The target is the bacillithiol system protein YtxJ from Robiginitalea.

Target sequence: MKLGSLFKSGRGDKPVFPWKPLNQEEQLEQLLQDSADRPQVVFKHSTRCGISSMMLRRFENIWINEEGADFYYLDLISFRGLSAMIADKSGVRHESPQVLIFENGQVKAVASHSAIGELSL

Starting nanobody, numbered sequentially along the chain: QVQLVESGGGLVQAGGSLRLSCAASGSISSTYSMGWYRQAPGKQRELVATIYAGGSTLYADSVKGRFTISRDNAKNTVYLQMNSLKPEDTAVYYCRHTEPGRLRGKSYWGQGTQVTVSS

Predicted structure:
């Protein structure tokens, strides 16, 4: 295993969490198909909510080294339509913040609010 | 506890059709998704089709236009209509029901039904 931190810039930058922005309907269809091969994790975030911001940072710290899944960030303020589609496809009531894990085209796990910190693959 | 029973498999010539059924027993909610999966010998189980709580569907690219998933919530049954079958569709077909849970959901699989497509 190689330590990427040995070759980081000299500016003291922290590792950047590998978020994929979820901002198009086609991406939701694709991630559901991709979930047959790798878990797909969607973090629904409200930028105007302190609990959502706190849980986002906690999620990033816990999951930064997970390489077995793909991670999507959904901005709930900007993309309300996608949030509604996720609720429709998952059968899970929308909450904020909320994380959903998709496997094999279906929702396997969901956590909202402080429960996000207890989530695992 | 949910039990899933698949039926409708069999031997069919290429170009033919089959209709699979998956009956669920026990306590299930029509608000959860149901899906069909298949596994050919020596291969990984793969998604075929899913029907979501709201009625929207998802299909694997290899079956789009040929297979149709549908659900009868009153009978707790999901169907897979398979048309224009190809030898590559030969597999054991499994029904899956997933109940999302707080932290970790529950998944239920049927025992499978064999579909064999001869050339």
């Amino acid at each position: 295993m190689k330590l990427g931190s040995l070759f980081k810039s000299g500016r003291g930058d922290k590792p950047v969490f590998p978020w994929k922005p979820l901002n198009q309907e086609e991406q939701l269809e694709q991630l559901l198909q991709d979930s047959a091969d790798r878990p797909q994790v969607v973090f629904k975030h409200s930028t105007r909510c302190g609990i959502s911001s706190m849980m986002l940072r906690r999620f990033e710290n816990i999951w930064i080294n997970e390489e077995g899944a793909d991670f999507y960030y959904l901005d709930l303020i900007s993309f309300r339509g996608l949030s509604a589609m996720i609720a429709d496809k998952s059968g899970v009531r929308h909450e904020s913040p909320q994380v959903l894990i998709f496997e094999n085209g279906q929702v396997k796990a969901v956590a909202s609010h402080s429960a996000i910190g207890e989530l695992s693959l | 506890q949910v039990q899933l029973v698949e039926s409708g498999g069999g031997l069919v010539q290429a170009g033919g059709s089959l209709r699979l059924s998956c009956a669920a027993s026990g306590s299930i909610s029509s608000t959860y998704s149901m899906g069909w999966y298949r596994q050919a010998p020596g291969k990984q189980r793969e998604l075929v089709a899913t029907i979501y709580a709201g009625g929207s569907t998802l299909y694997a690219d290899s079956v789009k236009g040929r297979f149709t998933i549908s659900r009868d919530n009153a009978k707790n049954t999901v169907y897979l209509q398979m048309n224009s079958l190809k030898p590559e569709d030969t597999a054991v077909y499994y029904c899956r029901h997933t109940e999302p849970g707080r932290l970790r959901g529950k998944s239920y699989w049927g025992q499978g039904t064999q579909v064999t497509v001869s050339s």

All structures and binding changes here are computed rather than measured, and reflect how a structure prediction model judges each variant's interface.

The first variant, Arg102Tyr in the nanobody's CDR3, is predicted to bind more weakly than the starting design. The arginine only grazes the target's Val110 and Ala115, and with tyrosine the model cannot place the nanobody reliably. Such light contacts do little to explain the loss, and the starting design remains the baseline.

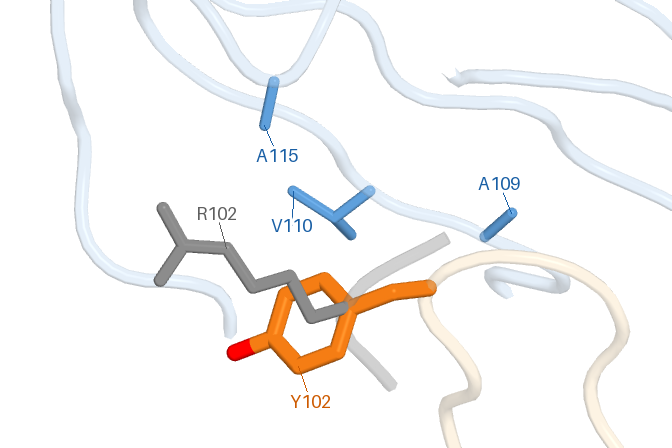
Arg102Tyr, with the old side chain in gray, the new one in orange, and target residues Ala109, Val110 and Ala115 in blue. Only one of the repeated predictions is pictured each time, with dashes for its possible hydrogen bonds; a bond that most other predictions lack is treated as absent in the text.

With Gly54Lys in CDR2, the modelled interaction gets weaker. The glycine lies just within reach of the target's Asp88, so a lysine might seem well placed for a salt bridge, but no dependable binding pose emerges. The loop may need glycine's small size or backbone freedom here.

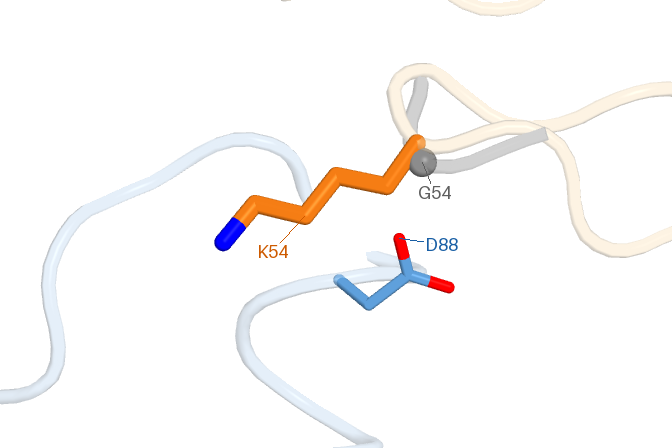
Gly54Lys beside the target's Asp88.

Ser33Leu in CDR1 is predicted to bind much more tightly. The serine rests against the target's Gln106, whereas the leucine meets its Ser90. Nearby, the nanobody's Pro100 gains contact with target Gly91, although its Thr98 stops packing against Gln106 and its Gly101 loses a backbone hydrogen bond to Val110. A larger nonpolar side chain plausibly fills the space between the proteins well enough to outweigh those losses. This variant becomes the baseline.

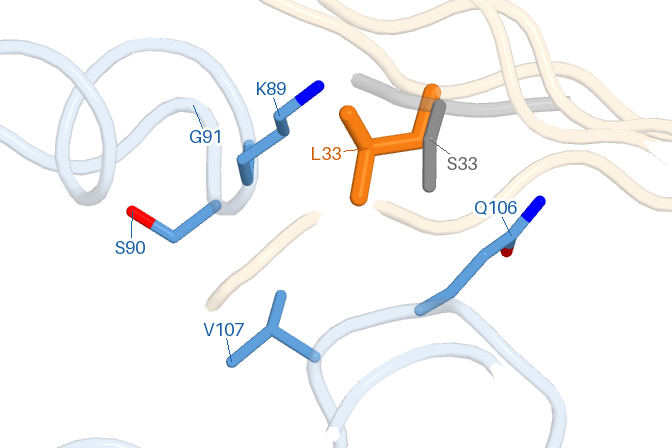
Ser33Leu among target residues Ser90, Gly91 and Gln106.

Ala53Gly in CDR2 underperforms badly in silico. The alanine's backbone hydrogen-bonds to the backbone of the target's Asp88, while the glycine variant has no well-defined pose. Glycine could form the same bond, so the cost may come from a floppier loop that no longer holds it in position.

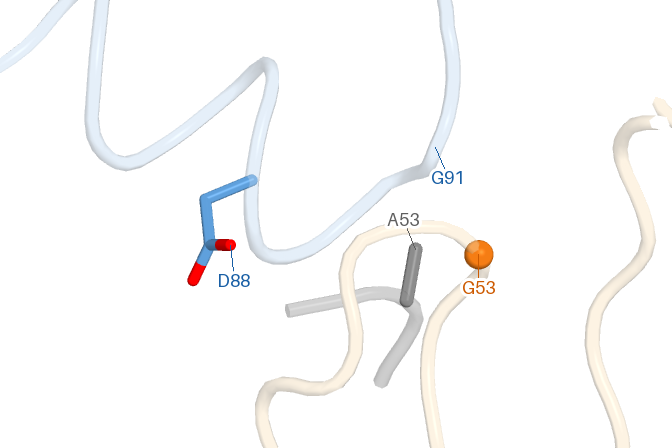
Ala53Gly near the target's Asp88 and Gly91.

Leu58Ile + Arg102Pro is expected to be a far weaker binder. In the baseline, CDR2's Leu58 lies against Leu32 and Gln33 on a target helix, and Arg102 only skims the target. The variant cannot be placed with confidence. Isoleucine branches closer to the backbone and proline restricts a loop's shape, so either could be responsible.

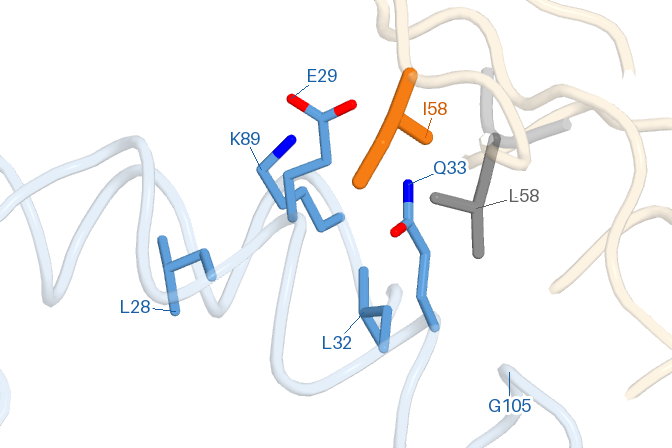
Leu58Ile with target residues Glu29, Leu32 and Gln33.

Gly55Tyr + Pro100Ile is predicted to be very damaging. The nanobody's Gly55 sits at the edge of target Asp88, and its Pro100 nestles against the target's Gly91, Val92 and Val107. No convincing complex forms after the changes. Tyrosine may crowd CDR2, or CDR3 may miss the rigid proline ring, but the pair does not separate these possibilities.

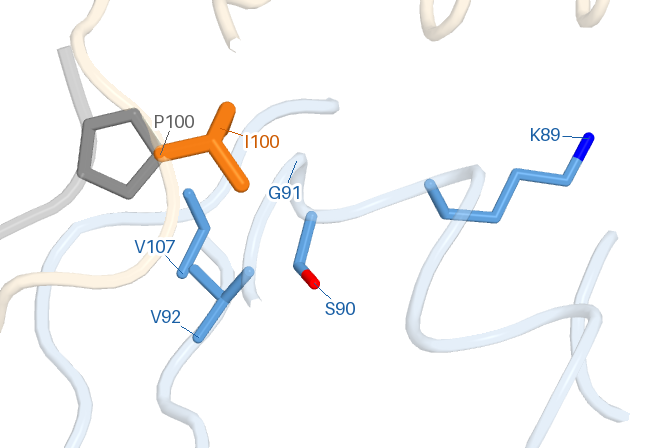
Pro100Ile, laid onto the baseline's pose, with target residues Gly91, Val92 and Val107.

For Ser30Asn + Tyr52Phe, the modelled interaction gets much weaker. Ser30 in CDR1 has no steady contact with the target. Tyr52 in CDR2 packs against the target's Leu32, Asp88 and Lys89 and hydrogen-bonds to the backbone of its Gly105. Phenylalanine keeps the ring but lacks the hydroxyl, making it the likelier culprit, though the variant's pose is uncertain and Ser30Asn cannot be cleared.

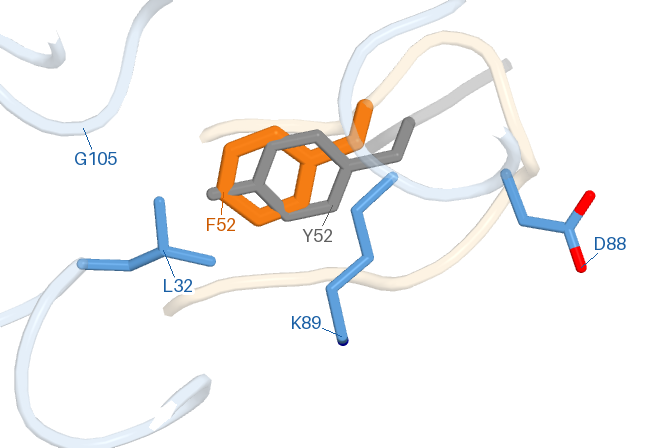
Tyr52Phe among the target's Leu32, Asp88, Lys89 and Gly105.

Tyr52Ser + Gly54Asn is predicted to bind far more weakly. Serine has a hydroxyl but lacks tyrosine's reach and broad packing surface. The other change replaces a glycine whose backbone, in this baseline, hydrogen-bonds to the target's Asp88. The model settles on no clear arrangement, and both changes may disturb the fit of CDR2.

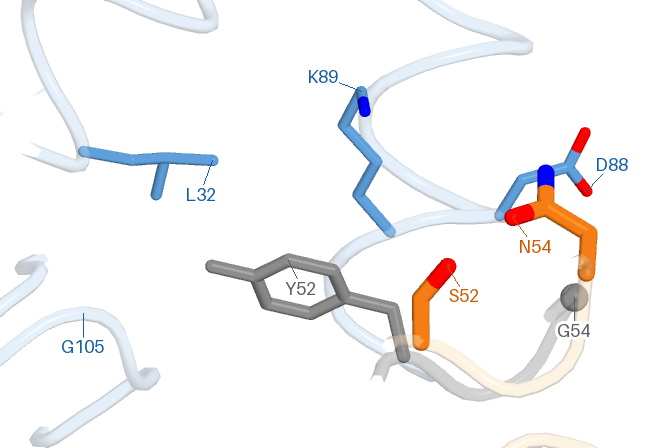
Tyr52Ser + Gly54Asn with target residues Leu32, Asp88, Lys89 and Gly105.

Leu33Pro + Tyr59Asn underperforms the baseline in silico. Position 59 in CDR2 keeps its hydrogen bond to the target's Gln33, as might be expected of a bond made through the backbone. Proline at 33 touches target Gln106 instead of Ser90. The nanobody's Pro100 loses contact with target Gly91 as its Tyr32 picks that contact up, and its Gly101 regains the bond to Val110. This partly reverses the rearrangement seen with Ser33Leu, which suggests, without proving, that losing the leucine is the problem.

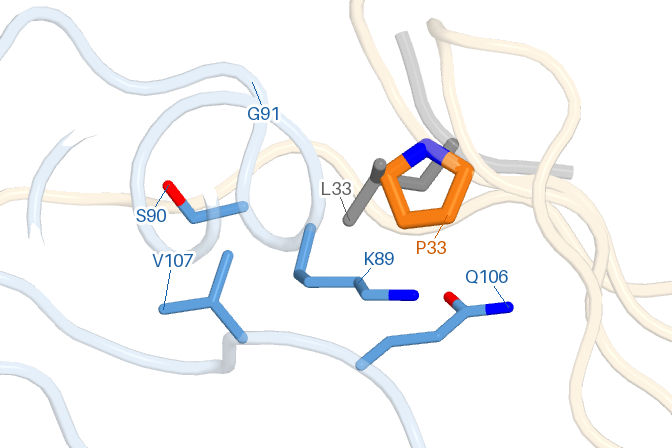
Leu33Pro near target residues Ser90, Gly91 and Gln106.

Pro100Thr is expected to make a much weaker binder. The proline's fit against the target's Gly91, Val92 and Val107 gives way to an unresolved pose. Because this change comes alone, it shows that the prediction depends on position 100, probably because the ring both shapes CDR3 and offers a compact nonpolar surface to the valines.

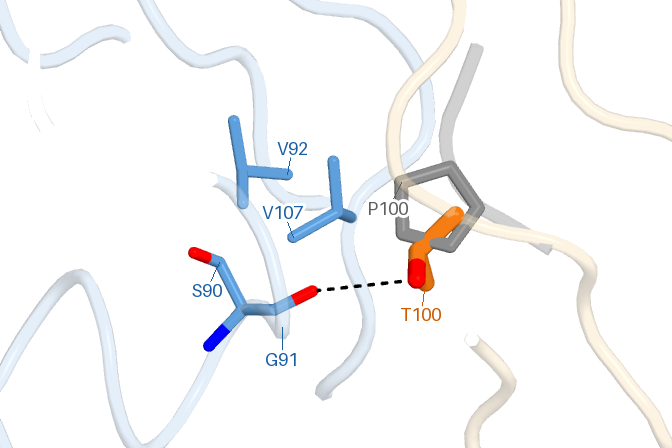
Pro100Thr beside the target's Gly91, Val92 and Val107.

Thr31Asn + Leu103Gly is predicted to be advantageous. In CDR1, Asn31 keeps the threonine's contact with target Gly91 and adds a hydrogen bond to its backbone. In CDR3, Gly103 gives up the leucine's packing against target Glu118 but retains the backbone bond to Val110. The nanobody's Arg96 also gains a hydrogen bond to target Gln106, and its Pro100 trades contact with Val107 for Ser90. The added hydrogen bonds may explain the gain, though neither change can take sole credit. Both enter the baseline.

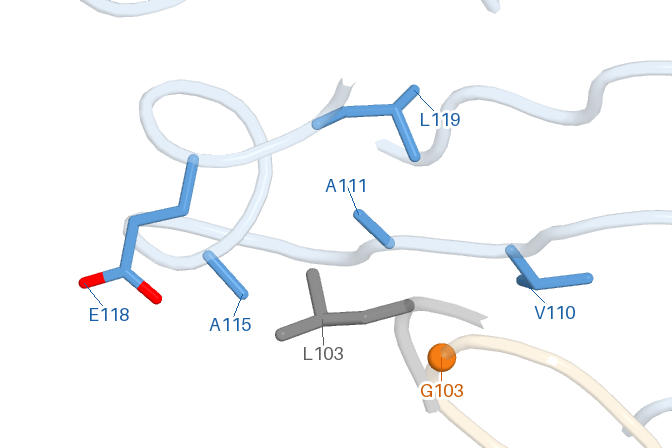
Leu103Gly with target residues Val110, Ala115 and Glu118.

With Leu58Pro + Thr98Ile, the modelled interaction becomes far weaker. Leu58 had been lying against the target's Leu32 and Gln33, and Thr98 had been hydrogen-bonding to its Gln106. The variant yields no trustworthy pose. Proline may distort the backbone at 58, and isoleucine has no hydroxyl to offer the glutamine.

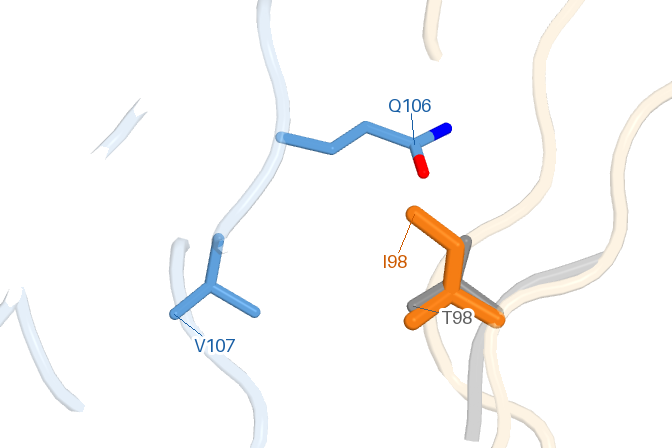
Thr98Ile, superimposed on the baseline's pose, beside the target's Gln106 and Val107.

Leu58Tyr + Arg96Leu underperforms by a wide margin in silico. A bulky ring replaces the leucine at the target helix, while the nanobody loses the arginine that packs against and hydrogen-bonds to target Gln106. The model cannot say where this variant sits, so crowding at one site and a lost polar partner at the other both remain possible.

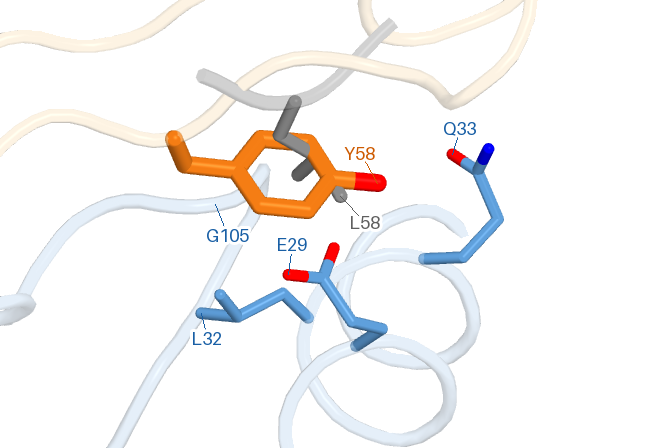
Leu58Tyr near target residues Glu29, Leu32 and Gln33.

Tyr52Lys is predicted to be severely damaging. Although the target's Asp88 offers a nearby opposite charge, no reliable complex results. A flexible lysine probably cannot replace the ring's packing or the hydrogen bond to target Gly105, and it would bring positive charge close to the target's Lys89.

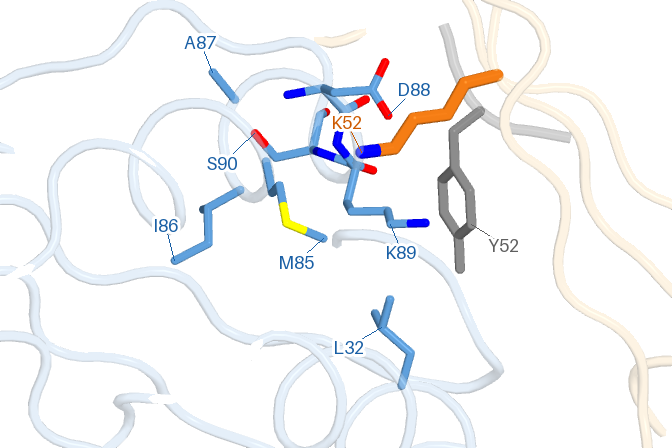
Tyr52Lys, placed on the baseline's pose, with the target's Leu32, Asp88 and Lys89.

Arg102His is predicted to bind more tightly. In the current baseline, Arg102 forms a salt bridge with the target's Glu95. Histidine replaces it with a hydrogen bond to the same residue, and the nanobody's Pro100 loses contact with target Val92. These contacts do not obviously explain the gain, though a compact ring may suit the present loop better than a long, mobile side chain. His102 is carried forward.

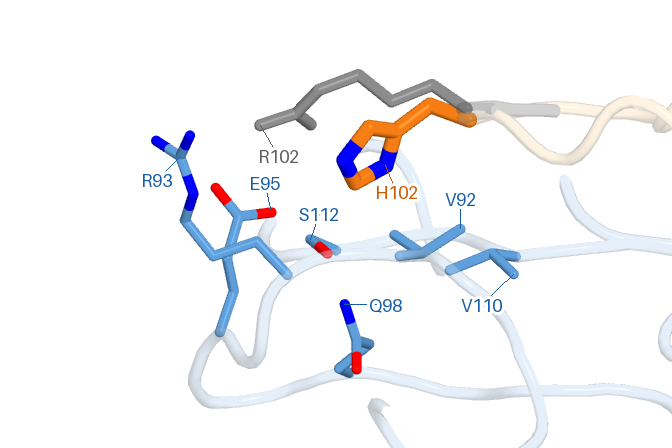
Arg102His among target residues Val92, Glu95 and Val110.

His102Tyr + Gly105Ser outperforms that baseline in silico, and both changes are kept. Tyr102 packs against the target's Val92, Glu95 and Val110 and hydrogen-bonds to the backbone of its Arg93. The nanobody's Ser105 preserves the glycine's backbone pairing with target Lys108, and adds packing against Val107 and Lys108 along with hydrogen bonds to their backbones. Meanwhile, its Pro100 loses contact with target Ser90. Either change could drive the improvement. Tyrosine at 102 was unfavorable in the starting design, so its value seems to depend on other changes, perhaps the glycine now next door.

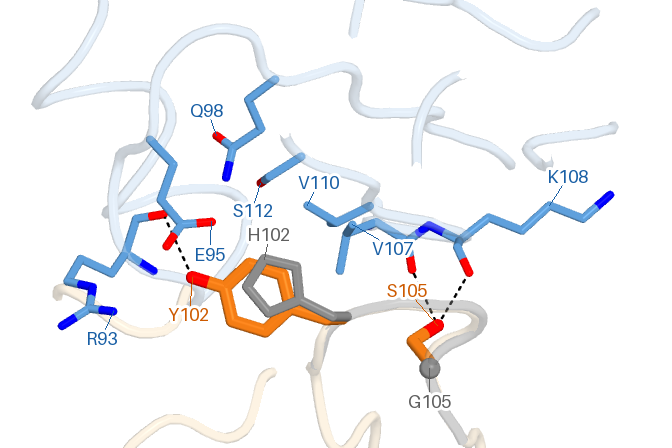
His102Tyr + Gly105Ser with the target's Arg93, Glu95, Val107, Lys108 and Val110.

The best design overall carries Thr31Asn + Ser33Leu + Arg102Tyr + Leu103Gly + Gly105Ser. It has a confidently modelled interface and is predicted to bind much more tightly than the starting nanobody.

Final sequence: QVQLVESGGGLVQAGGSLRLSCAASGSISSNYLMGWYRQAPGKQRELVATIYAGGSTLYADSVKGRFTISRDNAKNTVYLQMNSLKPEDTAVYYCRHTEPGYGRSKSYWGQGTQVTVSS

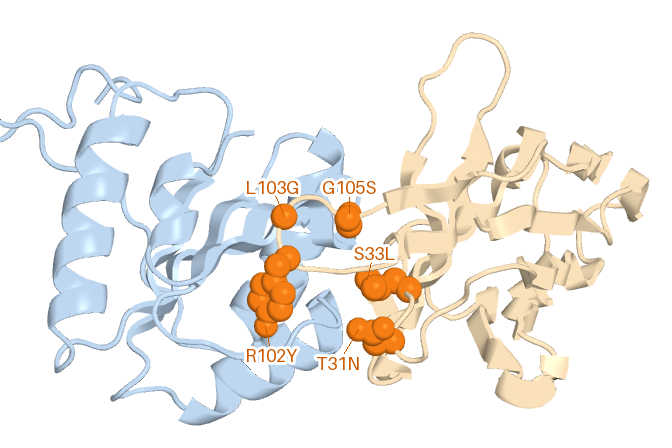
The final complex, with the target in pale blue, the nanobody in pale orange, and side chains that differ from the start as orange spheres.

The predictions favor a binder that keeps CDR2 intact against the target's helical residues Leu32, Gln33, Asp88 and Lys89. That means tyrosine at 52, offering both a ring and a hydroxyl, followed by Ala53 and glycines at 54 and 55, whose backbones bond to Asp88. Leucine is the safest choice at 58, although its replacements were only tried alongside other changes. In CDR1, the nonpolar Leu33 gives the clearest single gain. It lies against target Gln106 in the final model, so its bulk may matter more than any one partner. Asn31 supplies an amide suited to the backbone of target Gly91.

In CDR3, the predictions favor polar Arg96 and Thr98 beside the target's Gln106, a rigid proline at 100, and small residues at 103 and 105 that hydrogen-bond along the target strand from Val107 to Val110. In that setting, a ring that can also hydrogen-bond suits position 102. The changes to avoid are those that loosen or crowd the CDR2 loop, replace Tyr52 or Pro100, or introduce lysine at 52 or 54 simply because the target has an acidic residue nearby.